Residue replacements in a minibinder against a CBS domain-containing protein

Target, a CBS domain-containing protein: MTNRKLADILGNQRLLALREYAPVREACGRMWDDHKGSVLVVDQDGKLVGIFTGRDAVRTLAEGKSAEVTPLGEAMTRNPVTVPPTASAVDALREMSDRGIRHLPVVENERIIGVVSRGDFKGMEIDRLDEDDRLAECLR

Starting binder: SSFIEMLIKALDRLEKLVKLNPGYKDEFDKAEKELIKYIEEHADDDDDDDDDEDFFPVFMAMVDLHDKIKKALKKKKKKQ

Folding the sequences together gives this model.
């Protein structure tokens, strides 16, 4: 129960991926329709080049930009940090805490496996570690 | 939180646009009411933002209104 691998947690996650030229409005509509908190942004070869989150969407509008015409490439986080599917839930939470991020792409040998978010771990019993206070902050 | 602060900032920018085009005031008041409801439901959540789908309906309503007003202002400038 305590050190599950991301591969086991993700199962057969359906990916939400768009190209960097797609407008922010399209990404937001897709996130809503698919019940996802983020969109993976890929190049023509399907390689991960960015991630776009709900926070990025809100920032776009807060900056006075139009979601209809602003491309993801202008609003996304480029070259995001990733973890392998063999990483544990604790490893993923630690990485997200250390970097101040809420969405973490899971990639193996350039193949996108999925995305984990802090919400994927809410309510889990996780072994207590030296960093229990930091993990509690991640799950807040 | 910083996420809620960004939502409020987005609403404030939209309010300025509505003042230039008051025909959209009812839609703005609806969006404002829904944002206030979202904020009240999440007042104790620090940095709880984009894992929670509850904000998307409020946000998308704001996007739709923003786009409508921008298009209407563009048409007014062309007619002048």
């Amino acid at each position: 129960m305590t050190n599950r691998k991301l591969a086991d947690i993700l199962g057969n996650q359906r990916l939400l991926a768009l190209r960097e030229y797609a407008p922010v409005r399209e990404a937001c509509g897709r996130m809503w329709d698919d019940h996802k908190g983020s969109v993976l942004v890929v190049d023509q070869d399907g390689k991960l080049v960015g991630i776009f989150t709900g926070r990025d969407a809100v920032r776009t509008l807060a900056e006075g930009k139009s979601a209809e015409v602003t491309p993801l490439g202008e609003a996304m986080t480029r070259n995001p940090v990733t973890v392998p599917p063999t990483a544990s839930a604790v490893d993923a939470l630690r990485e997200m805490s250390d970097r101040g991020i809420r969405h973490l792409p899971v990639v193996e040998n350039e193949r996108i496996i999925g995305v984990v978010s802090r919400g994927d771990f809410k309510g889990m019993e996780i072994d207590r570690l030296d960093e229990d206070d930091r993990l509690a902050e991640c799950l807040r | 939180s910083s996420f809620i602060e960004m939502l409020i900032k987005a609403l404030d920018r939209l309010e300025k646009l509505v003042k230039l085009n008051p025909g959209y005031k009812d839609e703005f008041d609806k969006a404002e009411k829904e944002l206030i409801k979202y904020i009240e439901e999440h007042a104790d959540d620090d940095d709880d933002d984009d894992d929670d789908e509850d904000f998307f309906p409020v946000f998308m309503a704001m996007v739709d209104l923003h786009d409508k007003i921008k298009k209407a202002l563009k048409k007014k400038k062309k007619k002048q």

None of these binders has been made or tested, so all structures and binding effects are predictions.

1. The trial combines M6W, R13H and D47L. Per the model, binding moves downward relative to the starting binder, which remains the reference. The binder's Met6 lies against target Arg55 and Arg59, whereas Trp6 leaves Arg55 for Ala62. His13 touches target Gly64 but lacks the hydrogen bond from Arg13 to the target's Ala62 backbone. Leu47 makes no lasting contact. Poorer anchoring of the binder's first helix may be responsible, though no single replacement can be blamed.

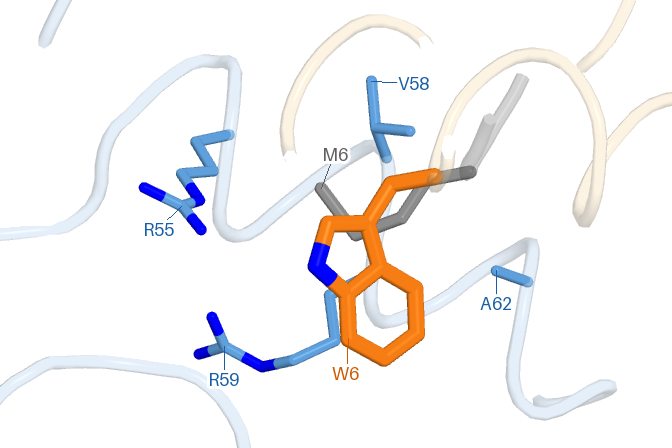
M6W near target Arg55, Val58, Arg59 and Ala62, with the old side chain gray, the new one orange and target residues blue. The close-ups each come from a single predicted structure, whose polar contacts are dashed; the description keeps to bonds found in a majority of the models.

2. The replacement is F59M, in the binder's third helix. Predicted affinity stands far above that of the reference, and this design becomes the new reference. Phe59 contacts target Cys28, Ala57, Val58 and Leu61; Met59 keeps the first three and trades Leu61 for Gly54. A flexible, unbranched side chain probably fits this nonpolar patch better than a rigid ring.

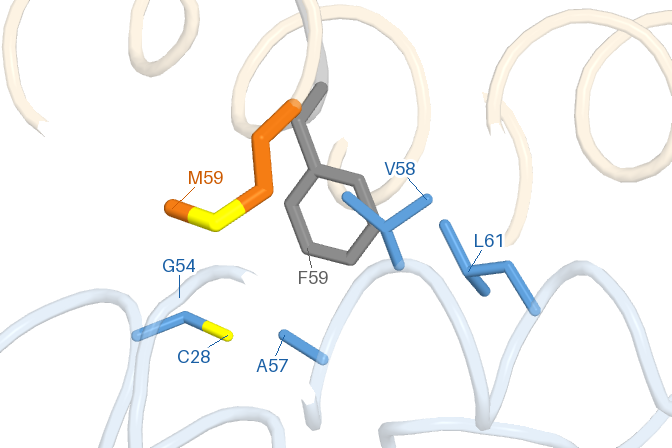
F59M among target Cys28, Gly54, Ala57, Val58 and Leu61.

3. The replacement is F28Y, in the binder's second helix. The computed binding outcome is a wash, and the reference stays. Neither ring makes sustained contact with the target, so the added hydroxyl has no evident partner there.

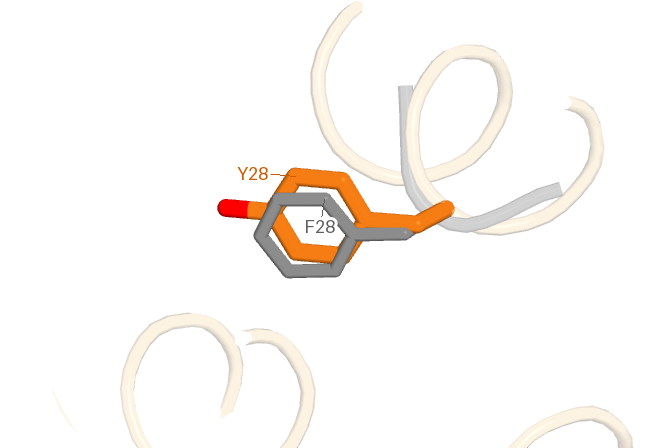
F28Y, with no target residue close enough to draw.

4. The trial pairs H66D with K70R. In silico, the pair should raise affinity, and both are carried forward. His66 rests against target Leu61 and Ser66; Asp66 keeps Leu61 and hydrogen-bonds to the target's Ala67 backbone. Where Lys70 has no stable contact, Arg70 lies along target Ser66 and bonds to the Gly64 backbone. A carboxylate accepts hydrogen bonds and a guanidinium donates them, so the pair plausibly suits the exposed backbone of this target loop.

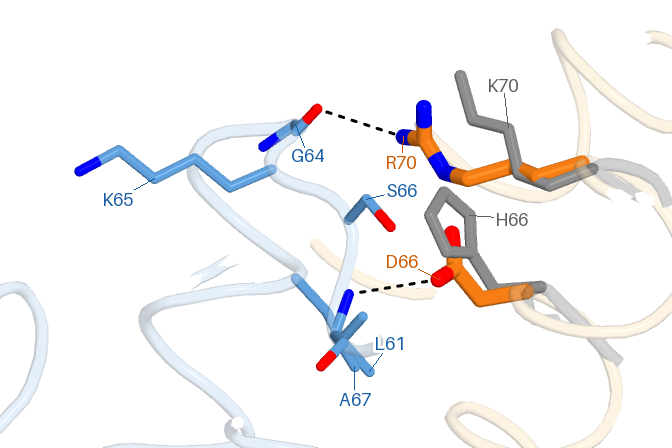
H66D and K70R beside target Leu61, Gly64, Ser66 and Ala67.

5. The trial combines D47E, D49N and M60K. Per the model, binding moves downward, and the reference stays. Glu47 gains salt bridges to target Arg102 and Arg118, while binder position 49 stays peripheral. Met60 covers target Cys28 and Trp32, but Lys60 keeps only Trp32. The new salt bridges may not offset a charge placed at a nonpolar surface, although the effects are not separated here.

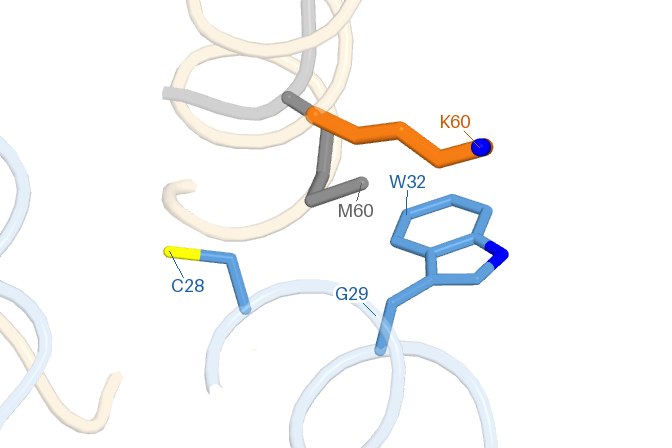
M60K near target Cys28, Gly29 and Trp32.

6. The trial pairs F56L with D66H. Predicted affinity stands far below that of the reference, and neither is kept. Phe56 spans target Met31, Trp32, Gly37 and Gly54, while the shorter, branched Leu56 reaches only Trp32 and His35. Restoring His66 removes the bond to the target's Ala67 backbone, and binder Arg70 shifts its bond from the Gly64 backbone to Ser66. Either disturbance could account for the drop.

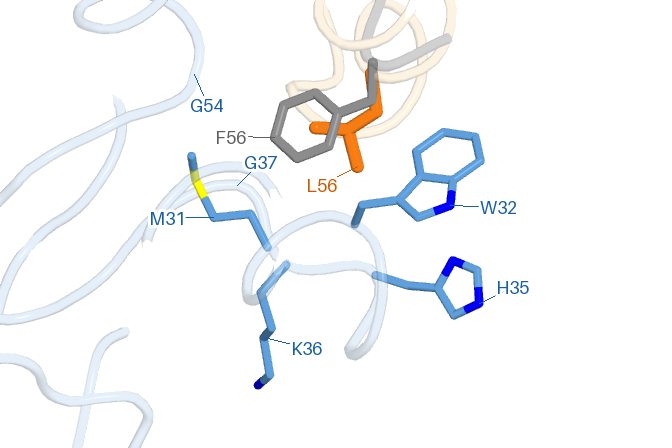
F56L near target Met31, Trp32, His35, Gly37 and Gly54.

7. The trial combines D50H, E53L and P57I. The modelled binding outcome is a loss, leaving the reference in place. Leu53 gains contact with target Trp32, Ile57 touches that ring as Pro57 does, and His50, like Asp50, only grazes target Arg102. These contacts do not explain the result. Removing acidic residues near a basic surface, or a shape-restricting proline, might contribute.

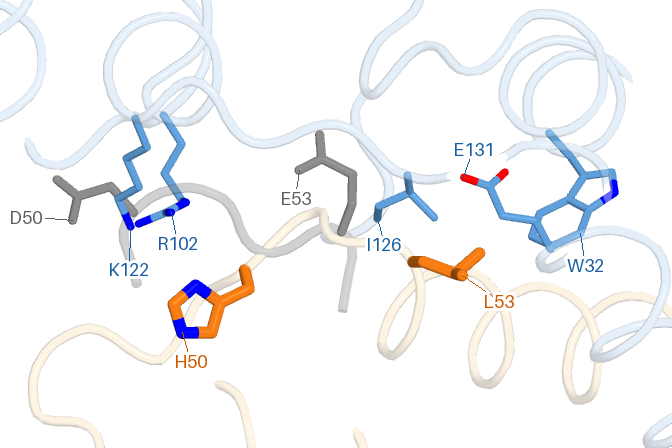
E53L and D50H near target Trp32, Arg102 and Lys122, with the old binder laid onto the new pose.

8. The trial combines L7Q, D52Y and D67E. In silico, they should not alter affinity, and none is kept. Gln7 retains the contact of Leu7 with target Val58. Tyr52 meets target Lys122, giving up the salt bridge of Asp52 to Arg55 and its contact with Arg102. Glu67, like Asp67, pairs with target Arg25 while sitting near the like-charged target Glu68. These positions appear tolerant, unless opposing effects cancel.

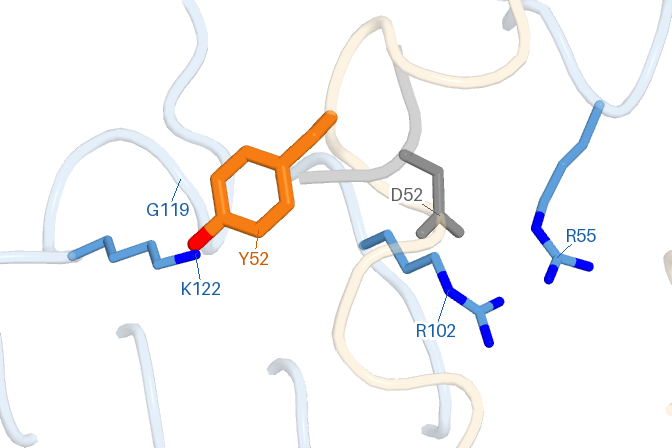
D52Y near target Arg55, Arg102, Gly119 and Lys122.

9. The replacement is M60K, now alone. Per the model, binding moves downward, and the reference keeps Met60. Lysine again holds target Trp32 and loses Cys28. Its hydrocarbon stem can lie against an aromatic ring, but its charged tip is probably a poor substitute for methionine's nonpolar end. This replacement could by itself explain the decline in trial 5.

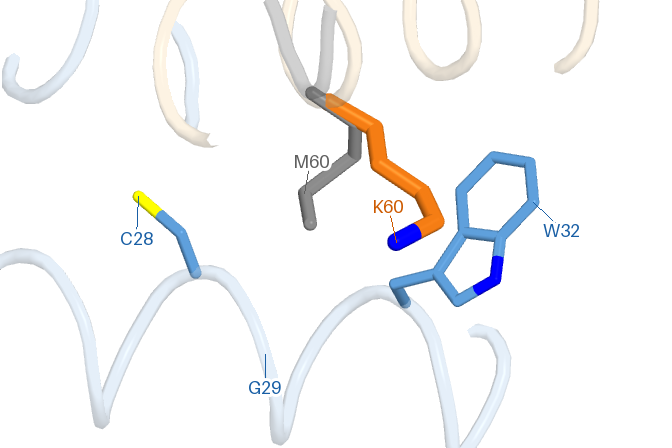
M60K beside target Cys28, Gly29 and Trp32.

10. The replacement is D51W, in the binder's acidic loop. Predicted affinity stands below that of the reference, which stays. Asp51 only brushes target Lys122, and Trp51 only brushes target Met31 and Gly37. The direct contacts explain little; the large ring seems to find no pocket in return for the negative charge given up.

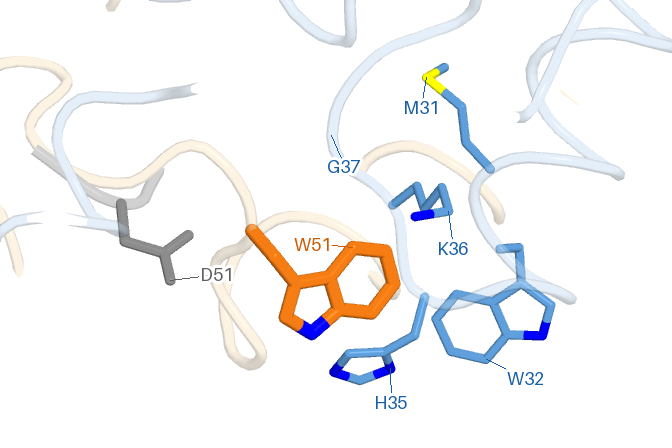
D51W near target Met31, Trp32 and Gly37, with the old binder laid onto the new pose.

11. The trial pairs R13Q with D49N. The computed binding outcome is a wash, and neither is kept. Gln13 touches target Ala62 and Gly64, without the bond from Arg13 to the Ala62 backbone or its contact with Glu63. Asn49 hydrogen-bonds to target Arg102, where Asp49 only skims Lys122. The polar contacts lost and gained may roughly balance.

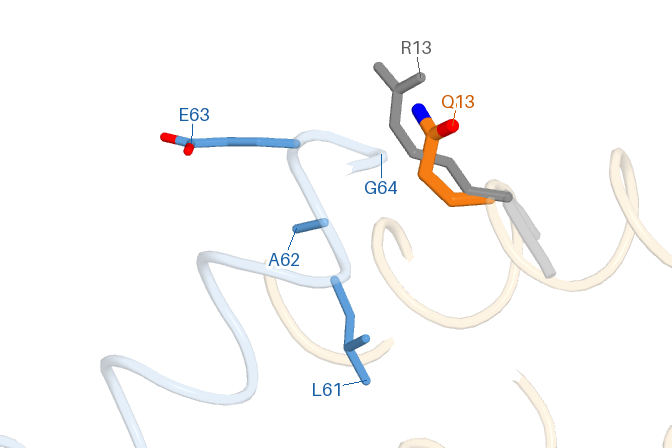
R13Q beside target Leu61, Ala62, Glu63 and Gly64.

12. The replacement is M6F. In silico, it should lower affinity sharply, so Met6 stays. Methionine contacts target Val58 and Arg59, whereas Phe6 keeps only Arg59. Elsewhere, binder Phe55 loses target Arg55 and binder Phe56 loses target Gly54. Together with Trp6 in trial 1, this suggests that a bulky ring fits poorly against this target helix and may unsettle neighboring contacts.

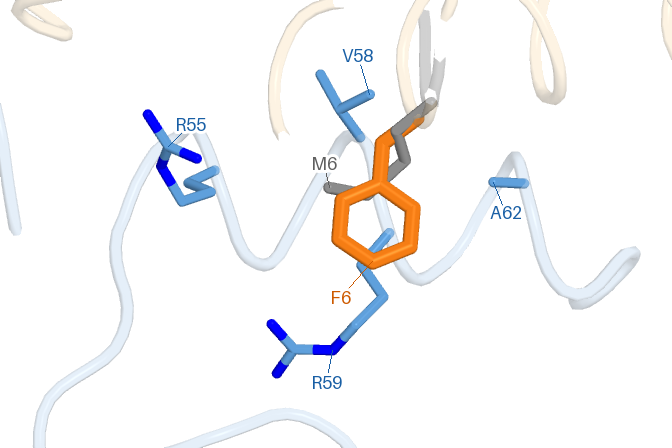
M6F near target Arg55, Val58, Arg59 and Ala62.

13. The trial pairs D52R with M59Y. Per the model, binding moves far downward, and the reference stays. Asp52 forms a salt bridge with target Arg55, while Arg52 finds no lasting partner and brings positive charge toward a basic region. Tyr59 trades target Gly54 for Leu61, recreating the contacts of the original Phe59. That fits the aromatic penalty inferred from trial 2, although the charge reversal may share the blame.

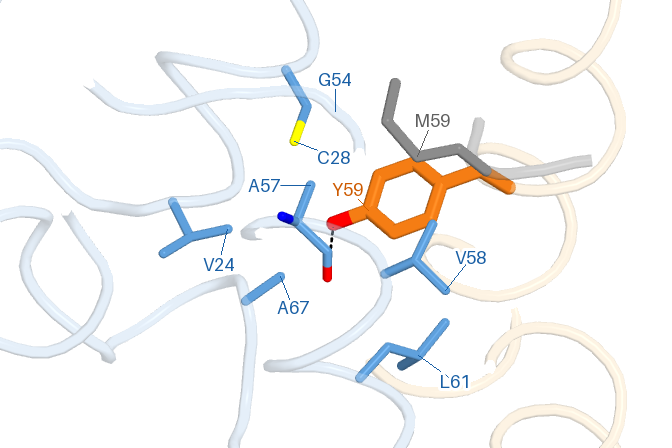
M59Y among target Cys28, Gly54, Ala57, Val58 and Leu61.

14. The replacement is A43E, in a binder loop. Predicted affinity stands level with that of the reference, which stays. Neither side chain engages the target, so extra negative charge this far from the interface seems to offer nothing.

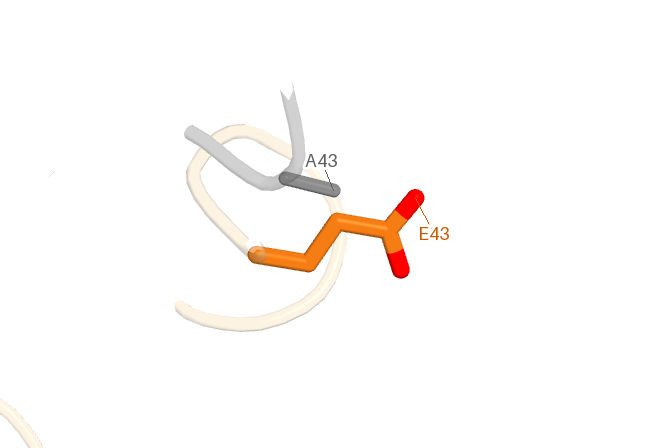
A43E, with no target residue near enough to show.

15. The trial combines F3L, R13Q and D67V. The modelled binding outcome is a gain, and all three enter the reference. Leu3 keeps the contacts of Phe3 with target Arg55 and Val58. Gln13 here preserves the bond to the target's Ala62 backbone and touches Gly64 instead of Glu63. Val67 still lies against target Arg25, giving up the salt bridge of Asp67 but also its closeness to the like-charged target Glu68. Relieved repulsion or a better fit at binder position 3 could help, but neither is isolated.

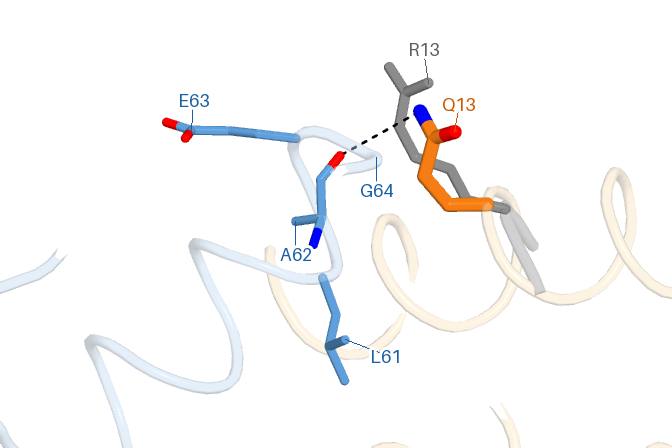
R13Q near target Leu61, Ala62, Glu63 and Gly64.

16. The replacement is F56M. In silico, it should not alter affinity, and Phe56 is retained. Phenylalanine contacts target Trp32 and Gly37 in this reference; methionine contacts Met31 and Trp32. Aromaticity therefore seems unnecessary. Methionine's reach may suit the site better than leucine's, though the Leu56 of trial 6 comes with a second replacement.

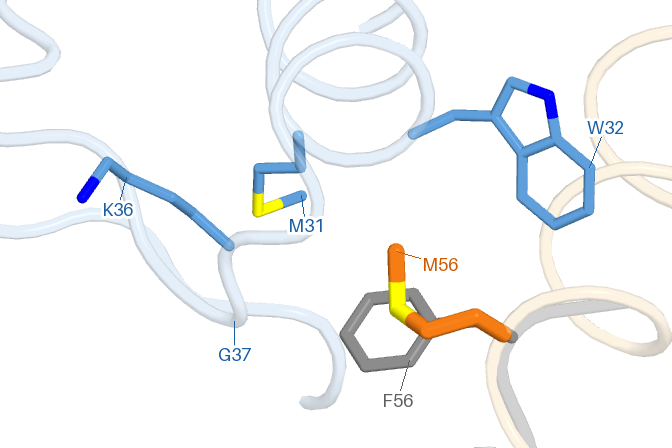
F56M beside target Met31, Trp32, Lys36 and Gly37.

17. The trial combines M6D, D49N and K71R. Per the model, binding moves neither up nor down, and the reference stays. Asp6 exchanges the contacts of Met6 with target Arg55 and Arg59 for a salt bridge to Arg55. Asn49 hydrogen-bonds to target Arg102, losing the salt bridges of Asp49 to Arg102 and Lys122. Unlike the unengaged Lys71, Arg71 pairs with target Glu68, but it also approaches the positive target Arg25. These exchanges may cancel, and they suggest that the trouble with rings at binder position 6 is their bulk.

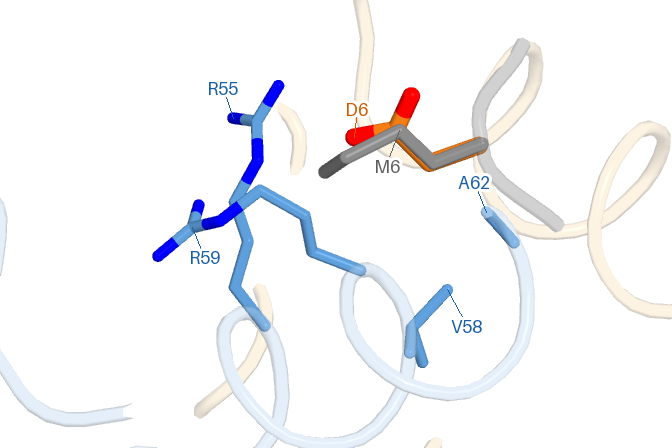
M6D near target Arg55, Val58, Arg59 and Ala62.

The best design is that of trial 15, predicted to bind far better than the start through a confidently modelled interface. It carries F3L, R13Q, F59M, H66D, D67V and K70R.

Final binder: SSLIEMLIKALDQLEKLVKLNPGYKDEFDKAEKELIKYIEEHADDDDDDDDDEDFFPVMMAMVDLDVKIRKALKKKKKKQ

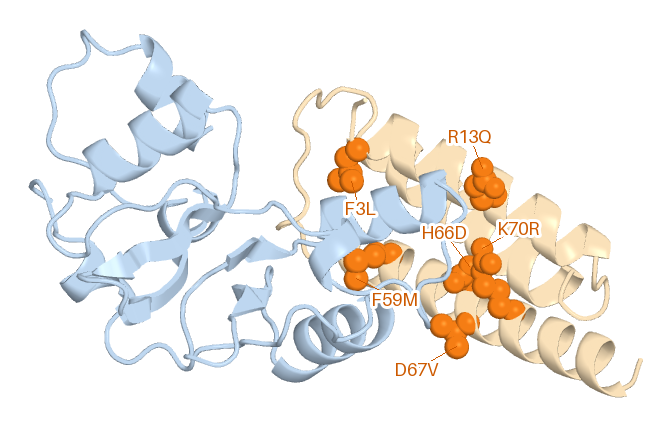
The final complex, with the target pale blue, the binder pale orange and the side chains that differ from the start as orange spheres.

The predictions favor a nonpolar center on the binder's third helix. Met59, the clearest single improvement, fits against target Cys28, Gly54 and Ala57. Binder Met60 covers target Cys28 and Trp32, position 56 takes phenylalanine or methionine beside Trp32, and Phe55, never varied, meets target Gly54 and Val58. Along the target helix from Arg55 to Ala62, the favored binder has nonaromatic side chains at positions 3 and 6 and a backbone-bonding Gln13.

At the edges, the predictions favor binder Asp66 and Arg70 together, bonding to the backbone of the target's Gly64–Ala67 loop. Binder position 67 needs no salt bridge, with valine serving beside target Arg25. The binder's loop at positions 47–51 appears best kept largely acidic, facing target Arg55, Arg102, His103 and Lys122, although its individual contacts shift between models. The computed results argue against aromatic rings at binder positions 6 and 59, lysine at 60 and tryptophan at 51.